Q: How does an antibody grip a helical surface where acids and bases lie among hydrophobic side chains? Covering a charge means stripping away its water, and the binder has to repay that cost. The target is NifK from Cyanothece PCC 8801, and the binder is an antibody Fv.

Target: MTIEEIQGKIRRLNSKAGQMKMDLHDLAEGLPTDFEQLMDVAAATYEIYRQLDELKQQLKTLEKAK

Starting binder: VH: QVQLVQSGAEVKKPGASVKVSCKAFGYNMTFHYIHWVRQAPGQGLEWVGWIHIGNVKTNYAQKFQGRVTMTRDTSISTAYMELSRLRSDDTAVYYCARDNLLTFASDIWGQGTMVTVSS VL: DIQMTQSPSSVSASVGDRVTIACRASESVVNDLNWYQQRPGKAPQLLIYAATKLQSGVPSRFSGSGSGTDFTLTINSLQPEDFATYYCQQYDQSPLTFGGGTKLEIK

The two are predicted to dock like this:
């Protein structure tokens, strides 16, 4: 991926991360209601931030090599 | 079993409105998006929009903006799509599909609802 | 809007053949690309997500490749149930857009 492609994906994933963060917050505020989904919602939130962290490291590497 | 079940076929005249329902079974739709996708006879798939069930945020393709409204009733686990000012080129099968929380792909689809618009 | 162009629009093949279907985006979608299979009279079914990842329950004869603007769906050793229409779809930007479809017919 190019630097521009990585930057674009980071922006889009940040938007998705904001929504998942709000979903996780709303789930926590409503506990014990919907506790059965806690693992699924947390896993989805974790996966988005895992991808963001990986992309930010790739971006650092590519920018440093310039 | 995770399933989306849609309302039955509709026949409408030009200028009317249609409201298609999509009832979820086997999962809690609160944290999911529901997408609506249509397919005219013999044609490809066309995205209409999505709704986030929990907060009712929506996003519509521009060609439907002003004619489509997506809503939900969480008490009966049901999403709705209403399309107004119908014209003959709105004749299509309308599908609902949920996104998967981990993959963001549409992993579960309803069976489709045929909407026929004819004079 | 991101235009998705599939080729070919149709392909005729025999059971056991290897088939490739191409999908091109008008601008980069990175890896935010899904492949769907639609059998006649049925709803679409997810095959591939994130350009290359096999959906649970999908046979390993299906594979996806590509990133950015150029993507390929490959079906190794066609089976009778694989005769269907295949759609790519980008989910990188709104509006979400589908390719025009590729109809796979029995020769």
């Amino acid at each position: 991926m190019t630097i521009e492609e990585i930057q674009g994906k980071i922006r889009r994933l940040n938007s998705k991360a904001g929504q998942m963060k709000m979903d996780l917050h709303d789930l926590a505020e409503g506990l014990p209601t919907d506790f059965e989904q806690l693992m699924d919602v947390a896993a989805a939130t974790y996966e988005i931030y895992r991808q963001l962290d990986e992309l930010k490291q790739q971006l650092k590497t590519l920018e440093k090599a310039k | 079993q995770v399933q989306l079940v849609q309302s039955g076929a509709e026949v409408k005249k030009p200028g009317a409105s249609v409201k298609v329902s999509c009832k979820a079974f086997g999962y809690n739709m609160t944290f999911h998006y529901i997408h609506w996708v249509r397919q005219a006879p013999g044609q490809g798939l066309e995205w209409v929009g999505w709704i986030h069930i929990g907060n009712v945020k929506t996003n519509y393709a521009q060609k439907f903006q002003g004619r489509v409204t997506m809503t939900r009733d969480t008490s009966i686990s049901t999403a709705y799509m209403e399309l107004s000012r119908l014209r003959s080129d709105d004749t299509a099968v309308y599908y609902c599909a949920r996104d998967n929380l981990l993959t963001f792909a549409s992993d579960i689809w309803g069976q489709g609802t045929m909407v026929t618009v004819s004079s | 809007d991101i235009q998705m162009t599939q080729s070919p629009s149709s392909v005729s093949a025999s059971v056991g053949d290897r088939v490739t279907i191409a999908c091109r985006a008008s601008e980069s979608v990175v890896n935010d690309l899904n492949w769907y299979q639609q059998r006649p009279g049925k709803a679409p079914q997810l095959l591939i997500y994130a350009a290359t990842k096999l959906q649970s329950g999908v046979p390993s004869r299906f594979s996806g490749s590509g990133s950015g603007t150029d993507f390929t769906l490959t079906i190794n050793s066609l089976q009778p149930e694989d005769f269907a229409t295949y759609y790519c779809q980008q989910y990188d930007q709104s509006p979400l857009t589908f390719g025009g479809g590729t109809k796979l017919e029995i020769k």

A: Comparing single edits gives some clues. All structures and binding outcomes here are computed, not measured. Each step is judged against the template, the best design so far, and residues are numbered sequentially along each chain.

Q: Does heavy-chain F104Q leave affinity intact?

A: Predicted affinity actually increases, and the edit enters the template. In CDR-H3, the phenylalanine lies against target K16 and I48, while glutamine keeps only K16. Light-chain V30 also loses touch with target E5. A polar side chain may be more at home beside the charged lysine.

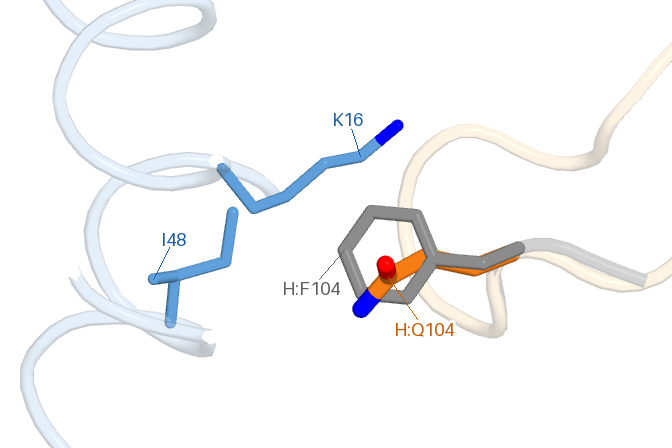
Heavy-chain F104Q with target K16 and I48, showing the old side chain in gray, the new in orange and target residues in blue. Dashes in these pictures mark polar contacts in a single prediction; a bond that most other predictions lack is treated as absent in the text.

Q: Is heavy-chain F31S worse at binding than the template?

A: Yes, it is predicted to be far worse. This CDR-H1 ring spans target D23, L27, Q37 and V41. With serine, no reliable bound arrangement emerges, presumably because it is too small to cover that patch.

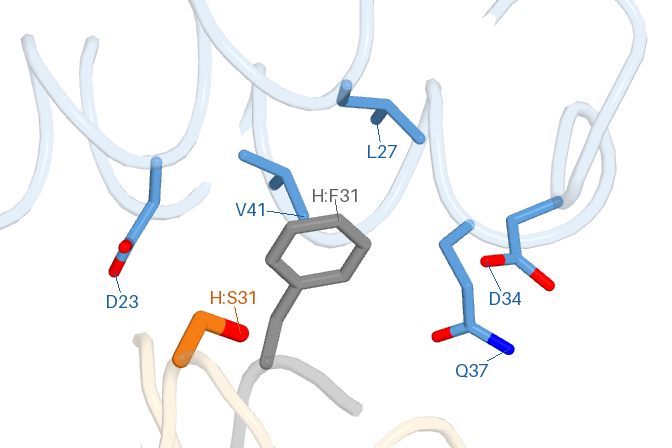
Heavy-chain F31S with target D23, L27, Q37 and V41.

Q: If the binder carries light-chain V30L, does binding get stronger?

A: No, modelled binding stays about the same, so valine remains. Either CDR-L1 side chain touches target M1 and K9. Polar contacts elsewhere are both gained and lost, and may cancel out.

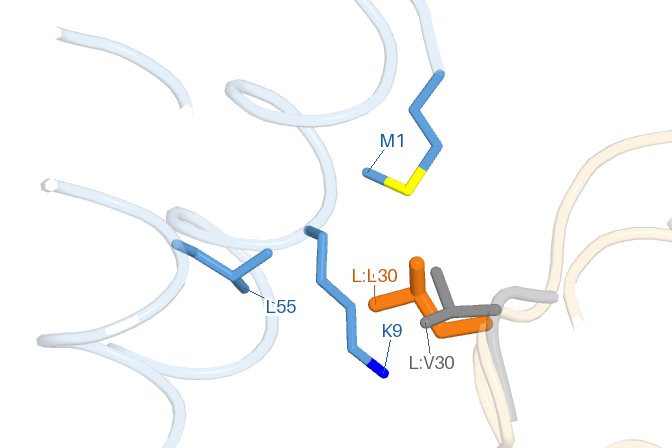
Light-chain V30L with target M1, K9 and L55, the old binder overlaid on the new pose.

Q: Is heavy-chain D99E a favourable change?

A: Yes, the prediction is favourable, and the template takes it. The CDR-H3 aspartate has no stable partner on the target, but glutamate, one methylene longer, forms a salt bridge with target K16. That reach probably explains the gain, though other contacts move too: light-chain D32 pairs with target R12, and heavy-chain L102 shifts from target A43 and A44 to E47.

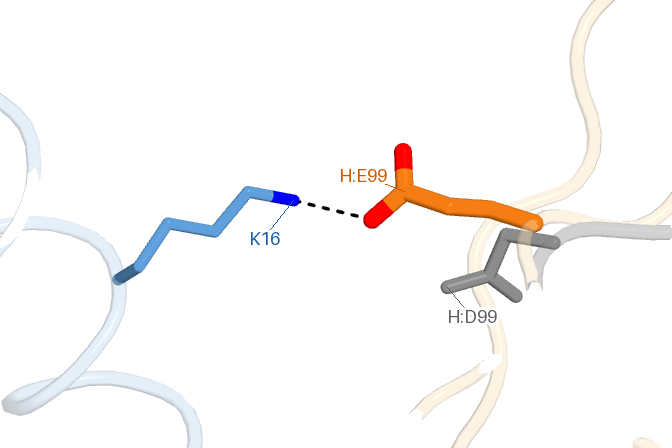
Heavy-chain D99E with target K16.

Q: Can light-chain D32Y be regarded as beneficial?

A: No, it is predicted to be highly detrimental. The CDR-L1 aspartate makes salt bridges to target K9 and R12, whereas tyrosine merely grazes target L13 and Q51. A bulky neutral ring apparently cannot replace an acid between two positive charges.

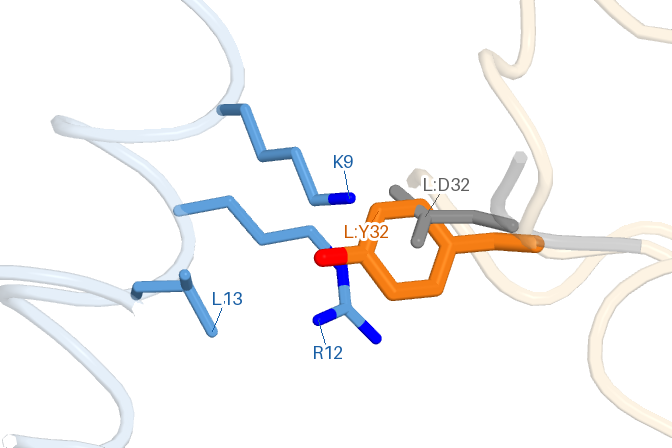
Light-chain D32Y with target K9, R12 and L13.

Q: Tell me if heavy-chain K57Y compromises binding.

A: Yes, computed binding is compromised. Both lysine and tyrosine at this CDR-H2 position only brush target Q19, so the contacts do not explain the loss.

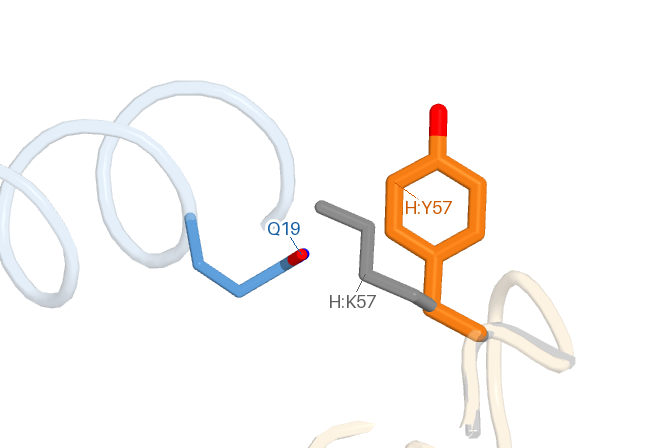
Heavy-chain K57Y with target Q19.

Q: Does affinity hold up with heavy-chain N28D?

A: No, predicted affinity drops. The CDR-H1 asparagine hydrogen-bonds to target D34 and rests against Q37. Aspartate adds a hydrogen bond to target Q37 but trades the bond to D34 for two neighbouring negative charges, which likely repel.

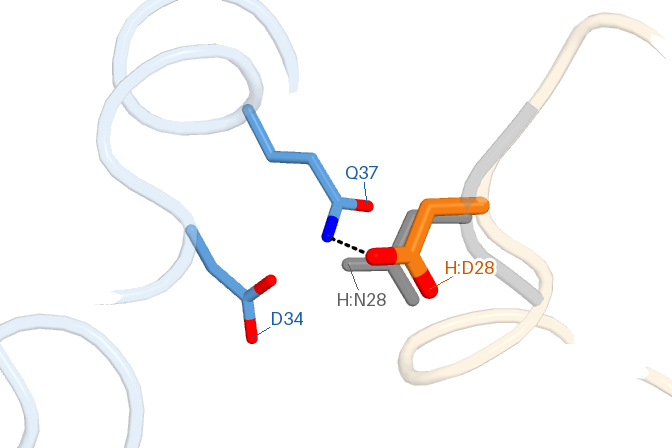
Heavy-chain N28D with target D34 and Q37.

Q: Does heavy-chain N55E bind worse than the template?

A: No, they are comparable in the prediction, and asparagine stays. Its hydrogen bond from CDR-H2 to target Q19 gives way to glutamate lying against target M22, near the acids D23 and D26. The new packing may offset the lost bond and the repulsion.

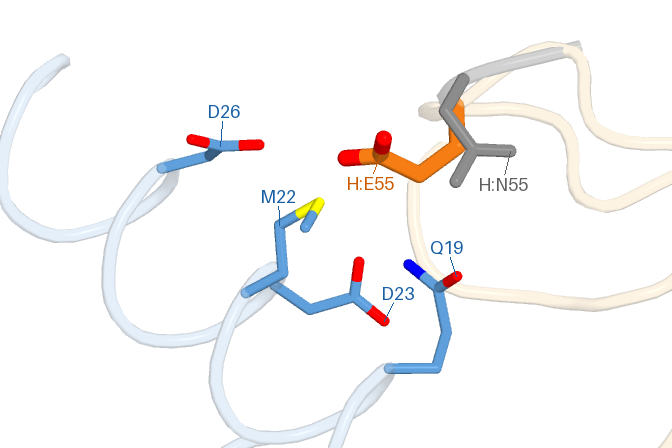
Heavy-chain N55E with target Q19, M22, D23 and D26.

Q: Would heavy-chain Y33F make binding stronger?

A: No, binding is expected to weaken sharply instead. Both CDR-H1 rings sit against target Q19. Elsewhere, heavy-chain L101 loses target V41, and heavy-chain N28 gains a hydrogen bond to target Q37. The hydroxyl seems important, but these contacts do not show why.

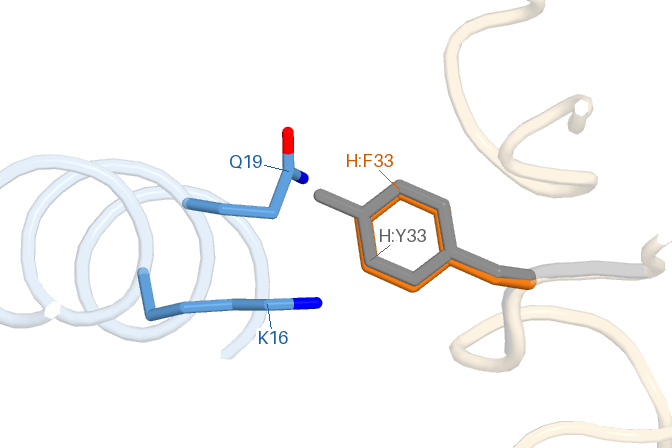
Heavy-chain Y33F with target K16 and Q19.

Q: Could you say whether heavy-chain F31I is favourable?

A: It is computed to be very unfavourable. Isoleucine keeps target D23 but gives up L27, Q37 and V41, and heavy-chain N28 loses its hydrogen bond to target D34. Hydrophobicity alone appears insufficient without the ring's breadth.

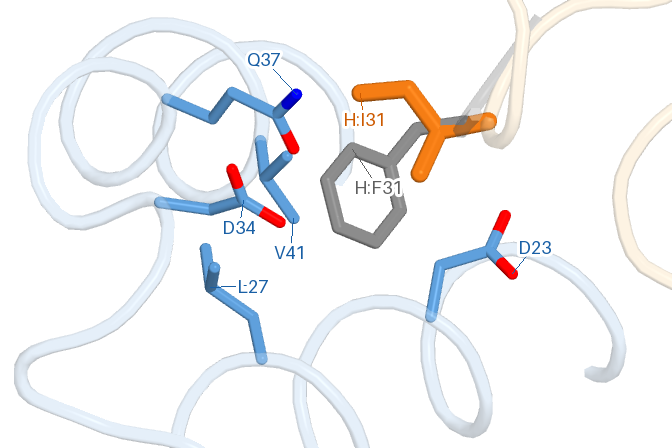
Heavy-chain F31I with target D23, L27, D34, Q37 and V41.

Q: Does heavy-chain F31K count as beneficial for engaging the target?

A: No, it is modelled as detrimental. Lysine also touches only target D23, and heavy-chain N28 and H52 lose their hydrogen bonds to target D34 and D23. The uncovered patch is again the likely cause, though the contacts leave unclear why lysine costs less than isoleucine.

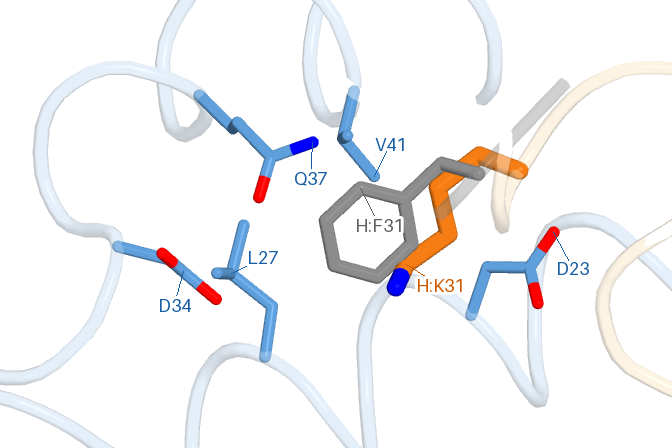
Heavy-chain F31K with target D23, L27, D34, Q37 and V41.

Q: Tell me whether light-chain D92F harms binding.

A: It doesn't; it greatly strengthens predicted binding and joins the template. This CDR-L3 aspartate forms a salt bridge with target R12 in the starting binder, but by this step hardly reaches it. Phenylalanine settles against target G8 and K9. Glycine has no side chain, so it plausibly leaves room for a ring to lie on the helix beside the lysine's hydrocarbon stem.

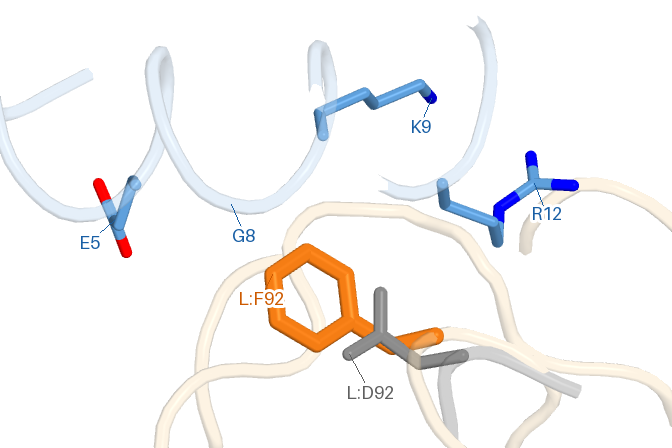
Light-chain D92F with target E5, G8, K9 and R12.

Q: Does light-chain N31Q preserve affinity?

A: Yes, predicted affinity is intact, and the template is unchanged. The CDR-L1 asparagine hydrogen-bonds to target K9, while glutamine makes no lasting contact. That bond seems dispensable, perhaps because light-chain D32 and F92 already hold the lysine.

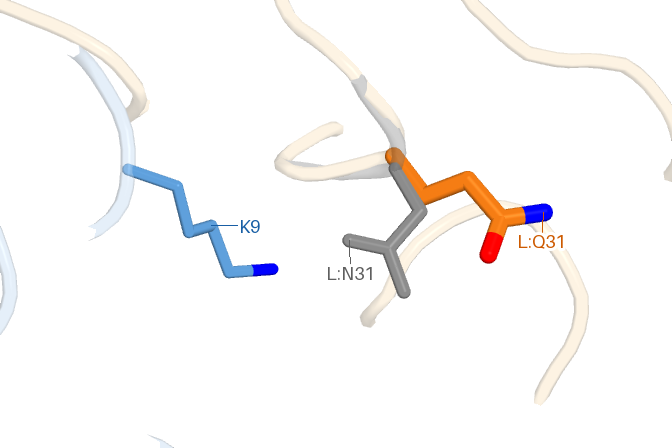
Light-chain N31Q with target K9.

Q: Is heavy-chain Q104H a worse binder than the template?

A: No, the two are modelled as comparable, so glutamine stays. It now hydrogen-bonds to target R12, and histidine does likewise while also touching K16. Either polar side chain seems able to fill this role.

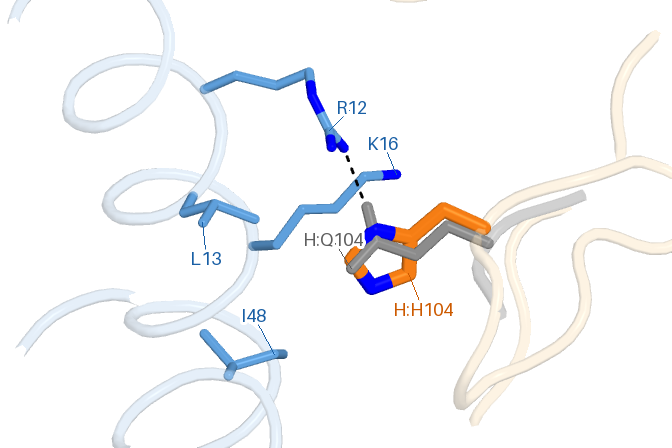
Heavy-chain Q104H with target R12, L13, K16 and I48.

Q: With heavy-chain E99Q, would binding get stronger?

A: No, predicted binding falls steeply. Glutamine has nearly glutamate's shape but no charge, and the salt bridge to target K16 disappears. Heavy-chain Q104 switches from target R12 to K16, while heavy-chain Y33 and light-chain Y91 lose packing contacts. Together with the aspartate result, this suggests that both charge and length matter.

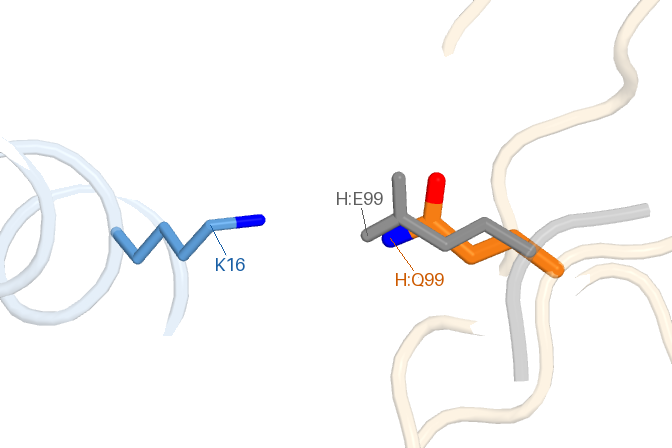
Heavy-chain E99Q with target K16.

Q: Is light-chain D32N favourable for binding?

A: No, the prediction is unfavourable. Salt bridges to target K9 and R12 give way to a hydrogen bond with K9. Keeping that polar link may be why asparagine costs less than tyrosine, but the charge still appears necessary.

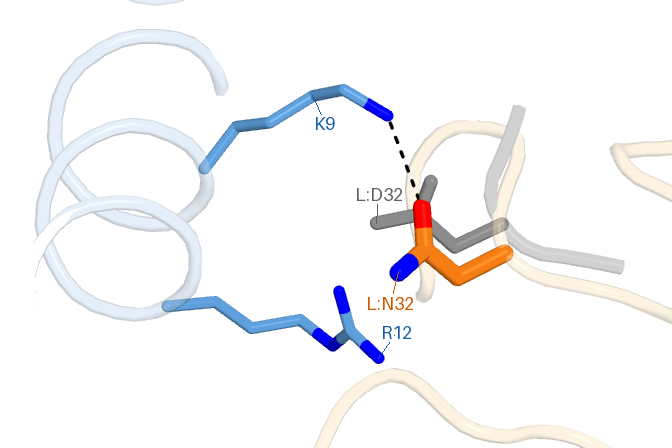
Light-chain D32N with target K9 and R12.

Q: Can heavy-chain H52L be considered beneficial?

A: No, its computed effect is detrimental. In CDR-H2, histidine rests on target Q19 and hydrogen-bonds to D23. Leucine keeps the packing but cannot form that bond, which probably accounts for the loss despite a new hydrogen bond from heavy-chain K57 to target Q19.

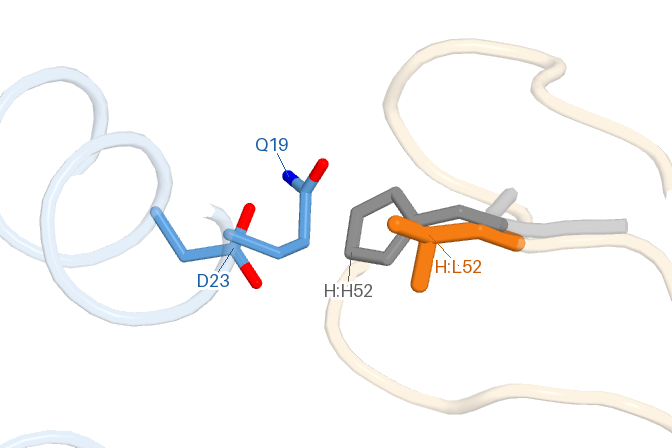
Heavy-chain H52L with target Q19 and D23.

Q: Tell me if light-chain Y91F compromises binding.

A: No, predicted binding is intact, and the template keeps tyrosine. Both CDR-L3 rings lean on target R12, so this hydroxyl seems to contribute little, unlike that of heavy-chain Y33.

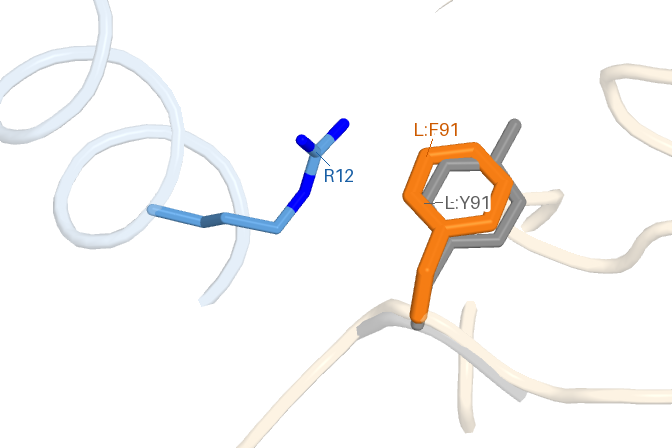
Light-chain Y91F with target R12.

Q: Which design comes out best overall?

A: The one carrying heavy-chain D99E + heavy-chain F104Q + light-chain D92F. It is predicted to bind far better than the start, with a confidently modelled interface.

Its sequence: VH: QVQLVQSGAEVKKPGASVKVSCKAFGYNMTFHYIHWVRQAPGQGLEWVGWIHIGNVKTNYAQKFQGRVTMTRDTSISTAYMELSRLRSDDTAVYYCARENLLTQASDIWGQGTMVTVSS VL: DIQMTQSPSSVSASVGDRVTIACRASESVVNDLNWYQQRPGKAPQLLIYAATKLQSGVPSRFSGSGSGTDFTLTINSLQPEDFATYYCQQYFQSPLTFGGGTKLEIK

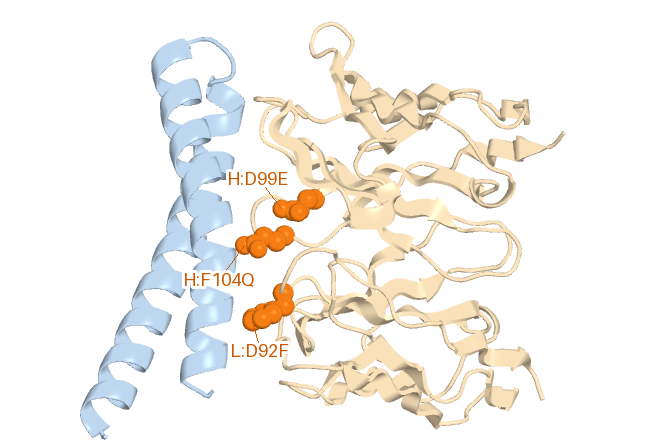
The whole final complex, with the target pale blue, the binder pale orange and side chains that differ from the start as orange spheres.

Q: What does this target want from a binder?

A: The predictions favour acids that reach its basic residues: glutamate at heavy-chain 99 for target K16, and aspartate at light-chain 32 for target K9 and R12. They favour phenylalanine at heavy-chain 31, over target L27 and V41, and at light-chain 92, against target G8 and K9.

Among polar residues, they prefer heavy-chain N28 and H52 facing target D34 and D23, and glutamine or histidine at heavy-chain 104. Heavy-chain Y33 and K57 are also worth keeping, for unclear reasons. Light-chain 30, 31 and 91 and heavy-chain 55 each tolerate the one alternative tried.

They argue against neutralising either key acid, shortening heavy-chain E99, removing the ring of heavy-chain F31 or the hydroxyl of heavy-chain Y33, and placing a negative charge beside target D34.